# A nanobody against a MoaD/ThiS family protein from Thermoprotei

Target sequence: MNNFIKIKVRYLGSLSIEITSEEEYTFDQEISLRDLLKKLLERHEKLERVISSKGDLKPGYMMFINEIDYQLIGLDYVFKESSEIVIMPISHGGDI

Starting nanobody, numbered sequentially along its chain: DVQLVESGGGLVQPGGSLRLSCAASESISSIYQLAWYRQGPGEQRELVAVITDDGSAIYADSVKGRFTISRDNAKNMVYLLMSNLRPEDTAVYYCNRDRFAPWGQGTQVTVSS

A model of the two together, with the target as the first chain:
Amino acid sequence: MNNFIKIKVRYLGSLSIEITSEEEYTFDQEISLRDLLKKLLERHEKLERVISSKGDLKPGYMMFINEIDYQLIGLDYVFKESSEIVIMPISHGGDI
Amino acid sequence: DVQLVESGGGLVQPGGSLRLSCAASESISSIYQLAWYRQGPGEQRELVAVITDDGSAIYADSVKGRFTISRDNAKNMVYLLMSNLRPEDTAVYYCNRDRFAPWGQGTQVTVSS
Repeated sequence: MNNFIKIKVRYLGSLSIEITSEEEYTFDQEISLRDLLKKLLERHEKLERVISSKGDLKPGYMMFINEIDYQLIGLDYVFKESSEIVIMPISHGGDI
Repeated sequence: DVQLVESGGGLVQPGGSLRLSCAASESISSIYQLAWYRQGPGEQRELVAVITDDGSAIYADSVKGRFTISRDNAKNMVYLLMSNLRPEDTAVYYCNRDRFAPWGQGTQVTVSS
């Protein structure tokens, strides 16, 4: 019986070059989206321009949780099962 | 960019024990999670154990109670103590931050009756 919560984080656009294209975090207990964002900032100092110290997404960036815009879900959302997060600049996806 | 080098594998009888080591090229004190994975012949690589920076550990169900992951930040080492080994534990074992970071060569563990 799997008791892991694995959260895959994908960085698109310029973030894929500045940070990494993808990474994964493993938890054996529930974690909020806000707390996850704080952990991303701790791991990647360059995310200072993307994520605030309070775990908020800064203007100019978009985030999707399992293909759903985070603004529809909220930062207090709690991950209860393995999920995928995509973070990207607001600029069009064809802008490389 | 931290490099991780695995060692300590070998041939062991069922019921035996081994300790695997993972040596880091840089300080690991700032790395949130480090993990052991394994890949048996013809199988997909699977997560075995995770050690978080606060010392808490997470284990796959197949190894709970038999394996212990630990980290020594002073020595920049991660360990996997494997006890009560079974033939099913035969695999190449890898140490990594997650499944997306570059892989090392791994260390072979063979449990043979």

All structures here are computed models, and the effects on binding are estimates drawn from them that no experiment has tested.

## CDR3 and the end of CDR2

Round 1 put alanine in place of the binder's Phe100, which was predicted to weaken binding. In the starting design, the first template, this CDR3 ring lay against the target's Lys8, Glu22, Glu23 and Glu24. The variant could not be placed reliably on the target. Charged side chains have nonpolar stems that a ring can cover, and a methyl group was probably too small to do the same.

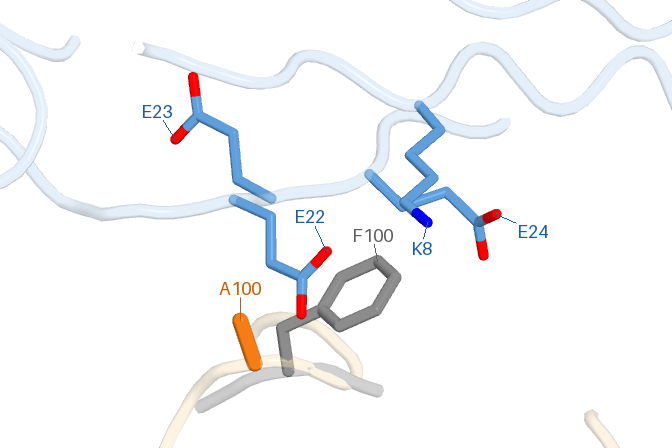
Alanine in place of Phe100, overlaid on the template's pose near the target's Lys8 and Glu22 to Glu24, with the old side chain gray, the new one orange and target residues blue. Only one of the repeated predictions is pictured each time, with dashes for its possible hydrogen bonds; the text follows the consensus of the predictions, so the two can differ.

Round 2 combined phenylalanine in place of Tyr59 with histidine in place of Arg97, and the pair was predicted to weaken binding. Tyr59 had only grazed the target's Phe4, while Arg97 sat near the like-charged target Arg43. Any relief of that repulsion was not enough, and no dependable pose emerged to show which mutation was responsible.

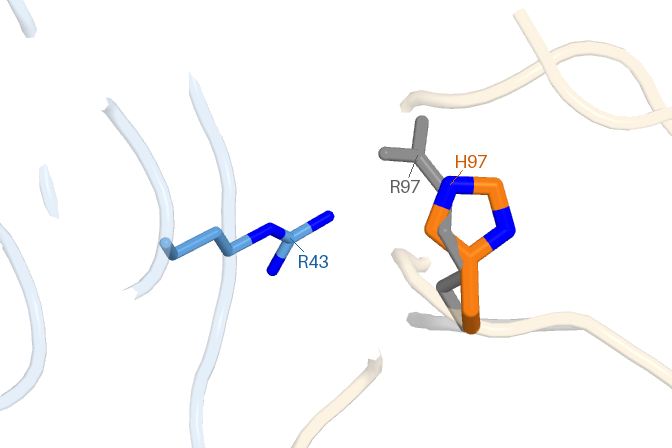
Histidine in place of Arg97, overlaid on the template's pose near the target's Arg43.

In round 3, methionine in place of Tyr59 was also predicted to weaken binding, and it left the pose uncertain. The tyrosine's marginal contact with the target's Phe4 did little to explain this. The starting design remained the template.

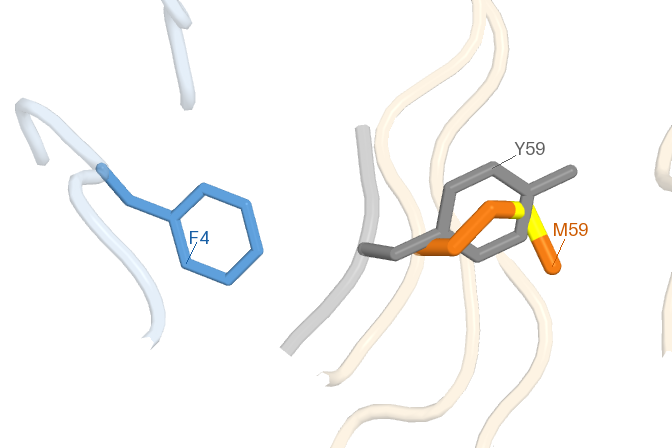
Methionine in place of Tyr59, with the target's Phe4.

## CDR1 between the target's strand and helix

Round 4 introduced tryptophan in place of Tyr32, a mutation predicted to strengthen binding. The tyrosine had packed against the target's Tyr25, Phe27 and Lys39 and formed a hydrogen bond to that lysine. Tryptophan kept the packing and extended it to the target's Ile31 and Leu36. The hydrogen bond disappeared, as did the packing of the binder's Asp61 on the target's Met1. Fuller coverage of the hydrophobic patch between strand and helix apparently outweighed both losses, and this variant became the template.

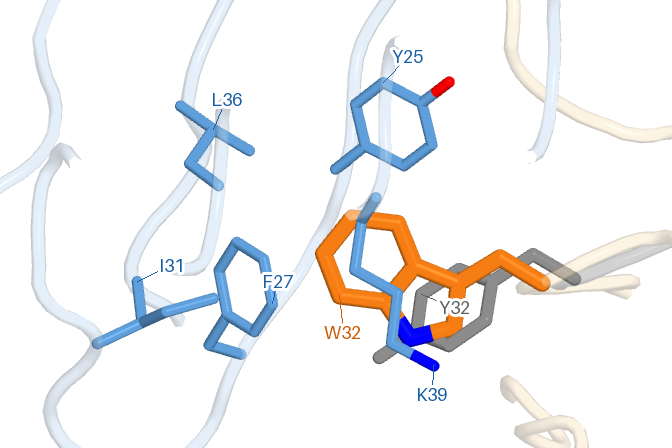
Tryptophan in place of Tyr32, with the target's Tyr25, Phe27, Ile31, Leu36 and Lys39.

With leucine in place of Gln33, round 5 was predicted to weaken binding sharply. The glutamine had made a hydrogen bond to the backbone of the target's Thr26, which lies in a strand. The variant had no reliable pose, but leucine's side chain cannot form such a bond and may have left a backbone polar group without a partner.

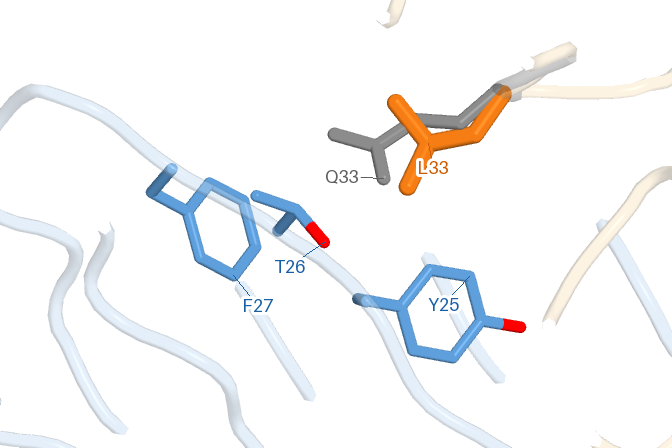
Leucine in place of Gln33, overlaid on the template's pose beside the target's Tyr25, Thr26 and Phe27.

Round 6 tried lysine in place of Trp32 and was predicted to weaken binding greatly. No convincing complex was obtained. The indole had covered the target's Tyr25, Phe27, Ile31, Leu36 and Lys39, and a narrow, flexible chain was probably a poor substitute on that largely hydrophobic surface. Its positive charge may also have been unwelcome beside the target's Lys39.

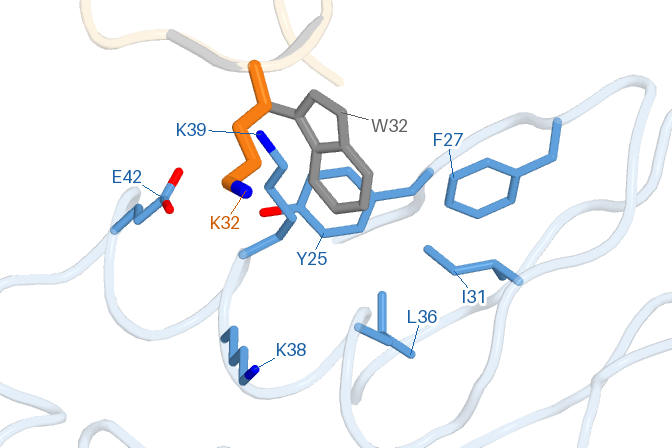
Lysine in place of Trp32, overlaid on the template's pose among target residues including Tyr25, Phe27, Ile31, Leu36 and Lys39.

## Charges and backbone hydrogen bonds

Tyrosine in place of Asp98, in round 7, was predicted to weaken binding by a wide margin. The aspartate had packed against the target's Glu23 and Glu24, hydrogen-bonded to the Glu24 backbone and formed a salt bridge with the target's Arg43. These interactions seemed to be worth more than the cost of sitting near the acidic Glu23. A bulky, neutral ring was unlikely to reproduce them, although the variant's pose was too uncertain to confirm that.

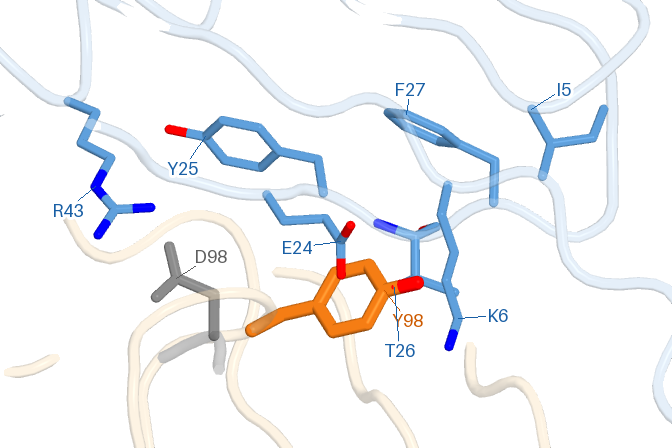
Tyrosine in place of Asp98, overlaid on the template's pose near target residues including Glu24, Tyr25, Thr26 and Arg43.

Round 8 paired serine in place of Asp53 with histidine in place of Arg99. Together they were predicted to weaken binding severely. Asp53 had formed a salt bridge with the target's Lys39, and Arg99 had both packed against and paired with the target's Glu24. Serine is neutral and histidine mostly so, which made the loss of these charge pairs a plausible cause. The variant found no settled pose, and the two effects could not be separated.

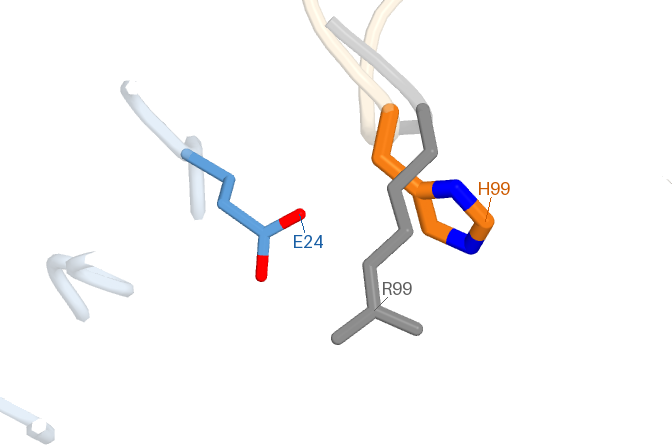
Histidine in place of Arg99, overlaid on the template's pose beside the target's Glu24.

Round 9 placed glutamate in place of Gln33, and this too was predicted to weaken binding substantially, with no trustworthy pose. Glutamate has nearly the shape of glutamine but exchanges the amide for a negative charge and cannot donate a hydrogen bond. Taken with the leucine result, this suggested that the backbone of the target's Thr26 needed a neutral polar partner, probably a donor.

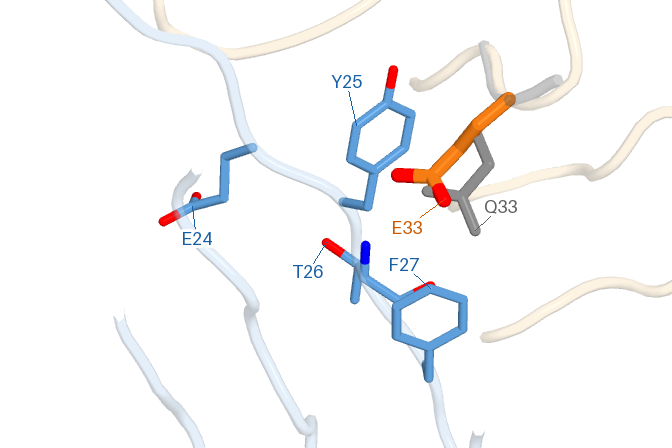
Glutamate in place of Gln33, overlaid on the template's pose along the target's Glu24 to Phe27.

## CDR2 and its neighboring loops

Round 10 brought threonine in place of Val50 and leucine in place of Phe100, a combination predicted to weaken binding markedly. Val50 had rested on the target's Thr26, and Phe100 on its Lys8 and Glu22 to Glu24. One mutation added a hydroxyl to a packing contact, and the other removed a flat ring. The alanine in round 1 made position 100 a suspect, but with neither mutation tried alone and no firm pose, both remained possible causes.

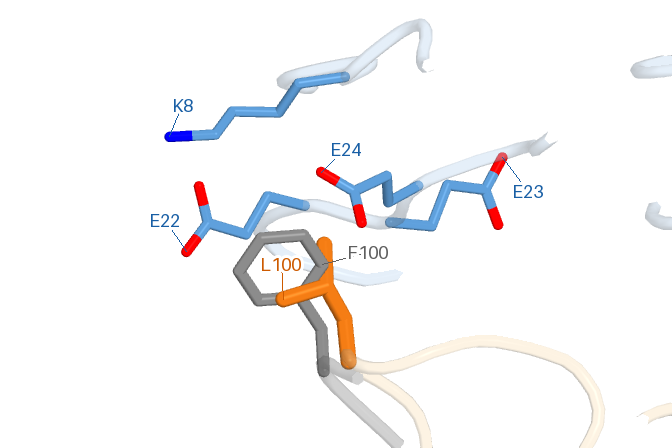
Leucine in place of Phe100, with the target's Lys8, Glu22, Glu23 and Glu24.

Serine in place of Ile58 was the mutation in round 11, and it was predicted to weaken binding considerably. The isoleucine had been nestled against the target's Phe4, Phe27 and Asp28. The variant's placement was unresolved, but a small polar side chain would probably have left the two aromatic rings poorly covered.

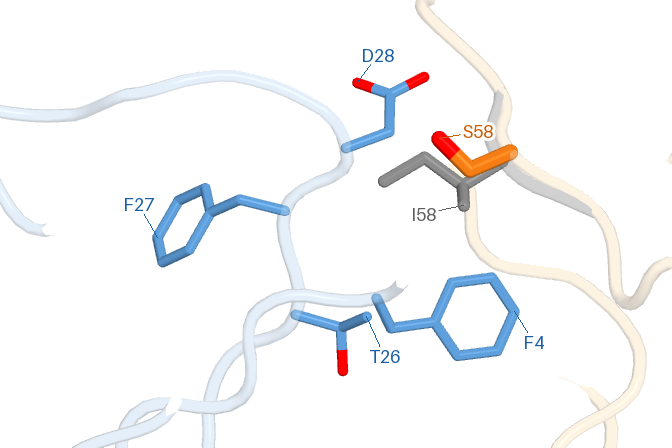
Serine in place of Ile58, overlaid on the template's pose near the target's Phe4, Thr26, Phe27 and Asp28.

Round 12 joined asparagine in place of Ser30 with serine in place of Thr52, and the two were predicted to strengthen binding greatly. Neither original residue had a consistent contact with the target. Afterward, Asn30 just brushed the target's Arg43 and Ser52 still had no regular partner, while the binder's Asp53 gained packing against Arg43. Such small direct changes did not account for the size of the gain. The loops may have settled differently against the target's helix, but neither mutation could be credited alone. Both joined Trp32 in the template.

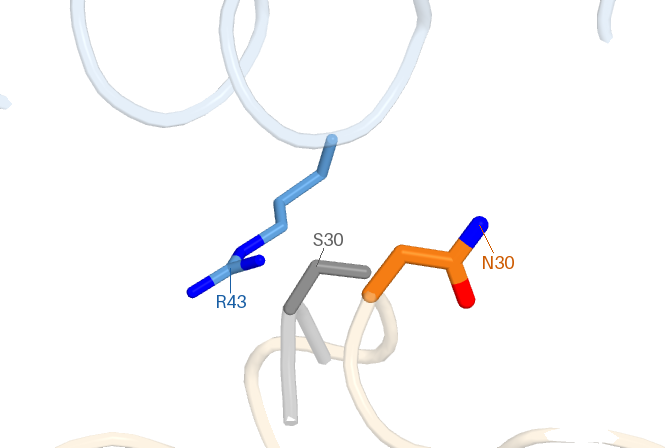
Asparagine in place of Ser30, with the target's Arg43.

## Around the target's Glu24 and Arg43

In round 13, lysine in place of Asp98 was predicted to weaken binding steeply, and no credible pose was found. In this template the aspartate still packed against the target's Glu23 and Glu24 and bonded to the Glu24 backbone. A positive charge might have seemed a natural match for two glutamates. The result suggested that a short side chain accepting a backbone hydrogen bond mattered more.

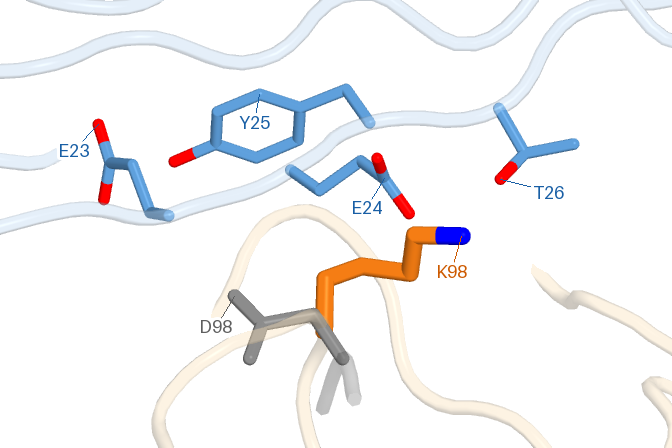
Lysine in place of Asp98, overlaid on the template's pose along the target's Glu23 to Thr26.

Methionine in place of Trp32 followed in round 14 and was predicted to weaken binding heavily. The tryptophan by then touched the target's Tyr25, Phe27, Ile31, Leu36, Lys39 and Arg43. Methionine held on to Tyr25, Lys39 and Arg43 but lost Phe27, Ile31 and Leu36, and the salt bridge from the binder's Asp53 to Lys39 also disappeared. Hydrophobic character alone seemed insufficient. The results for tyrosine, lysine and methionine all fitted a site that favored the breadth of the indole.

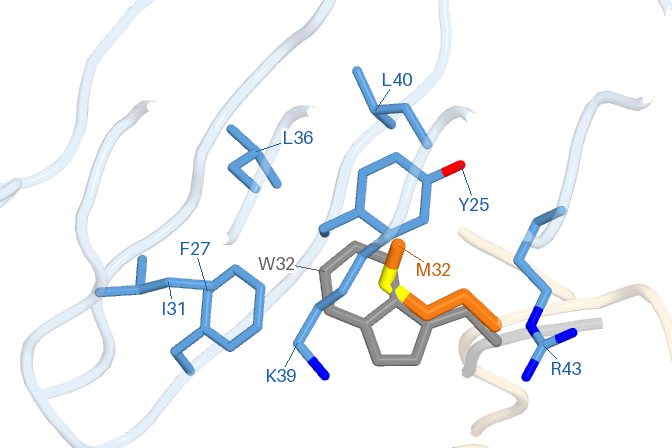
Methionine in place of Trp32, with target residues including Tyr25, Phe27, Ile31, Leu36, Lys39 and Arg43.

Round 15 combined tryptophan in place of the binder's Ile31 with valine in place of Arg99, which was predicted to weaken binding dramatically. The isoleucine had only skimmed the target's Arg43, whereas Arg99 had supplied packing and a salt bridge to the target's Glu24. Valine could not keep that charge pair, echoing round 8. The added bulk at position 31 may also have interfered, and the model gave no clear pose to decide between them.

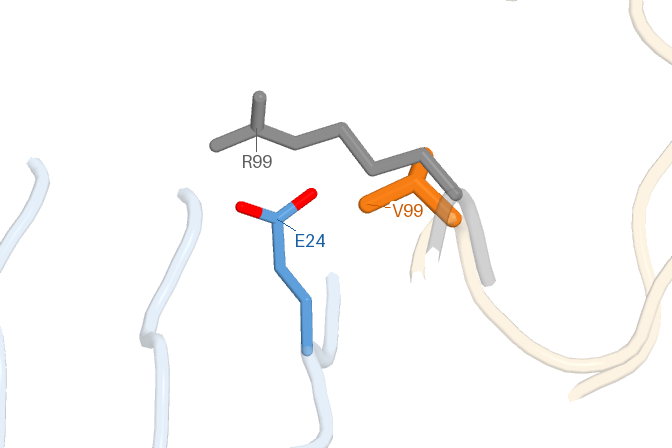
Valine in place of Arg99, with the target's Glu24.

Histidine in place of Tyr59 and alanine in place of Asp98 made up round 16, and were predicted to weaken binding strongly. The pose was again indeterminate. Alanine had no side-chain acceptor for the backbone of the target's Glu24, consistent with the other replacements of Asp98. However, Tyr59 had also been sensitive on its own despite its faint contact with the target's Phe4, so either mutation could have contributed.

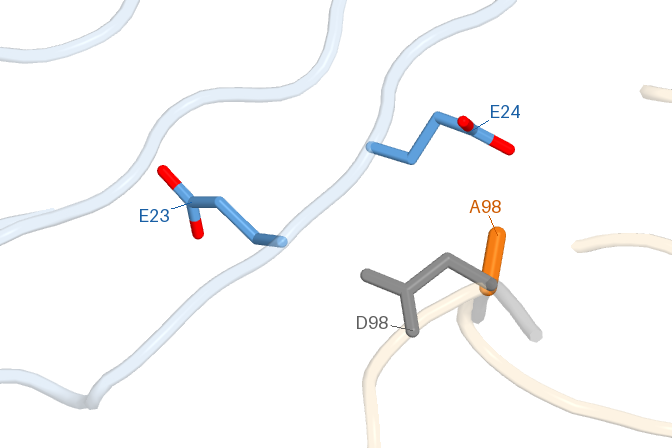
Alanine in place of Asp98, overlaid on the template's pose beside the target's Glu23 and Glu24.

## The assembled interface

The best design was the template from round 12, carrying Asn30, Trp32 and Ser52. It was predicted to bind much more strongly than the starting nanobody, and its interface was modeled with moderate confidence.

Final nanobody: DVQLVESGGGLVQPGGSLRLSCAASESISNIWQLAWYRQGPGEQRELVAVISDDGSAIYADSVKGRFTISRDNAKNMVYLLMSNLRPEDTAVYYCNRDRFAPWGQGTQVTVSS

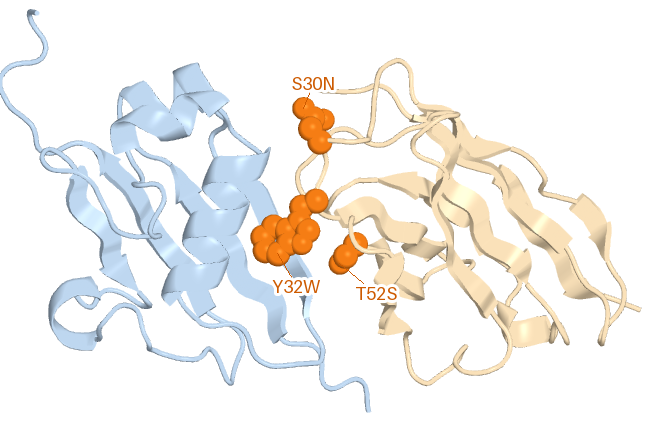
The whole final complex, with the target pale blue, the binder pale orange and the side chains that differ from the start shown as orange spheres.

The predictions favored hydrophobic packing combined with well-placed polar groups along the target's strand. Binder position 32 did best with a broad aromatic side chain spanning the target's Tyr25, Phe27, Ile31 and Leu36. Position 58 favored nonpolar bulk against the target's Phe4 and Phe27, and position 100 a ring across its Lys8 and Glu22 to Glu24. The backbone of the target's Thr26 was best served by the neutral amide of Gln33, and that of Glu24 by the short carboxylate of Asp98.

Charge pairs completed the final model, with the binder's Asp53 meeting the target's Lys39 and Arg43 and its Arg99 meeting the target's Glu24. Both were changed only in double mutants, so their individual value was less certain. The predictions also favored keeping Asn30 and Ser52 together, and retaining Tyr59 despite its minimal contact. They argued against shrinking the packing side chains, replacing the backbone partners, or choosing a charge simply to match nearby target residues.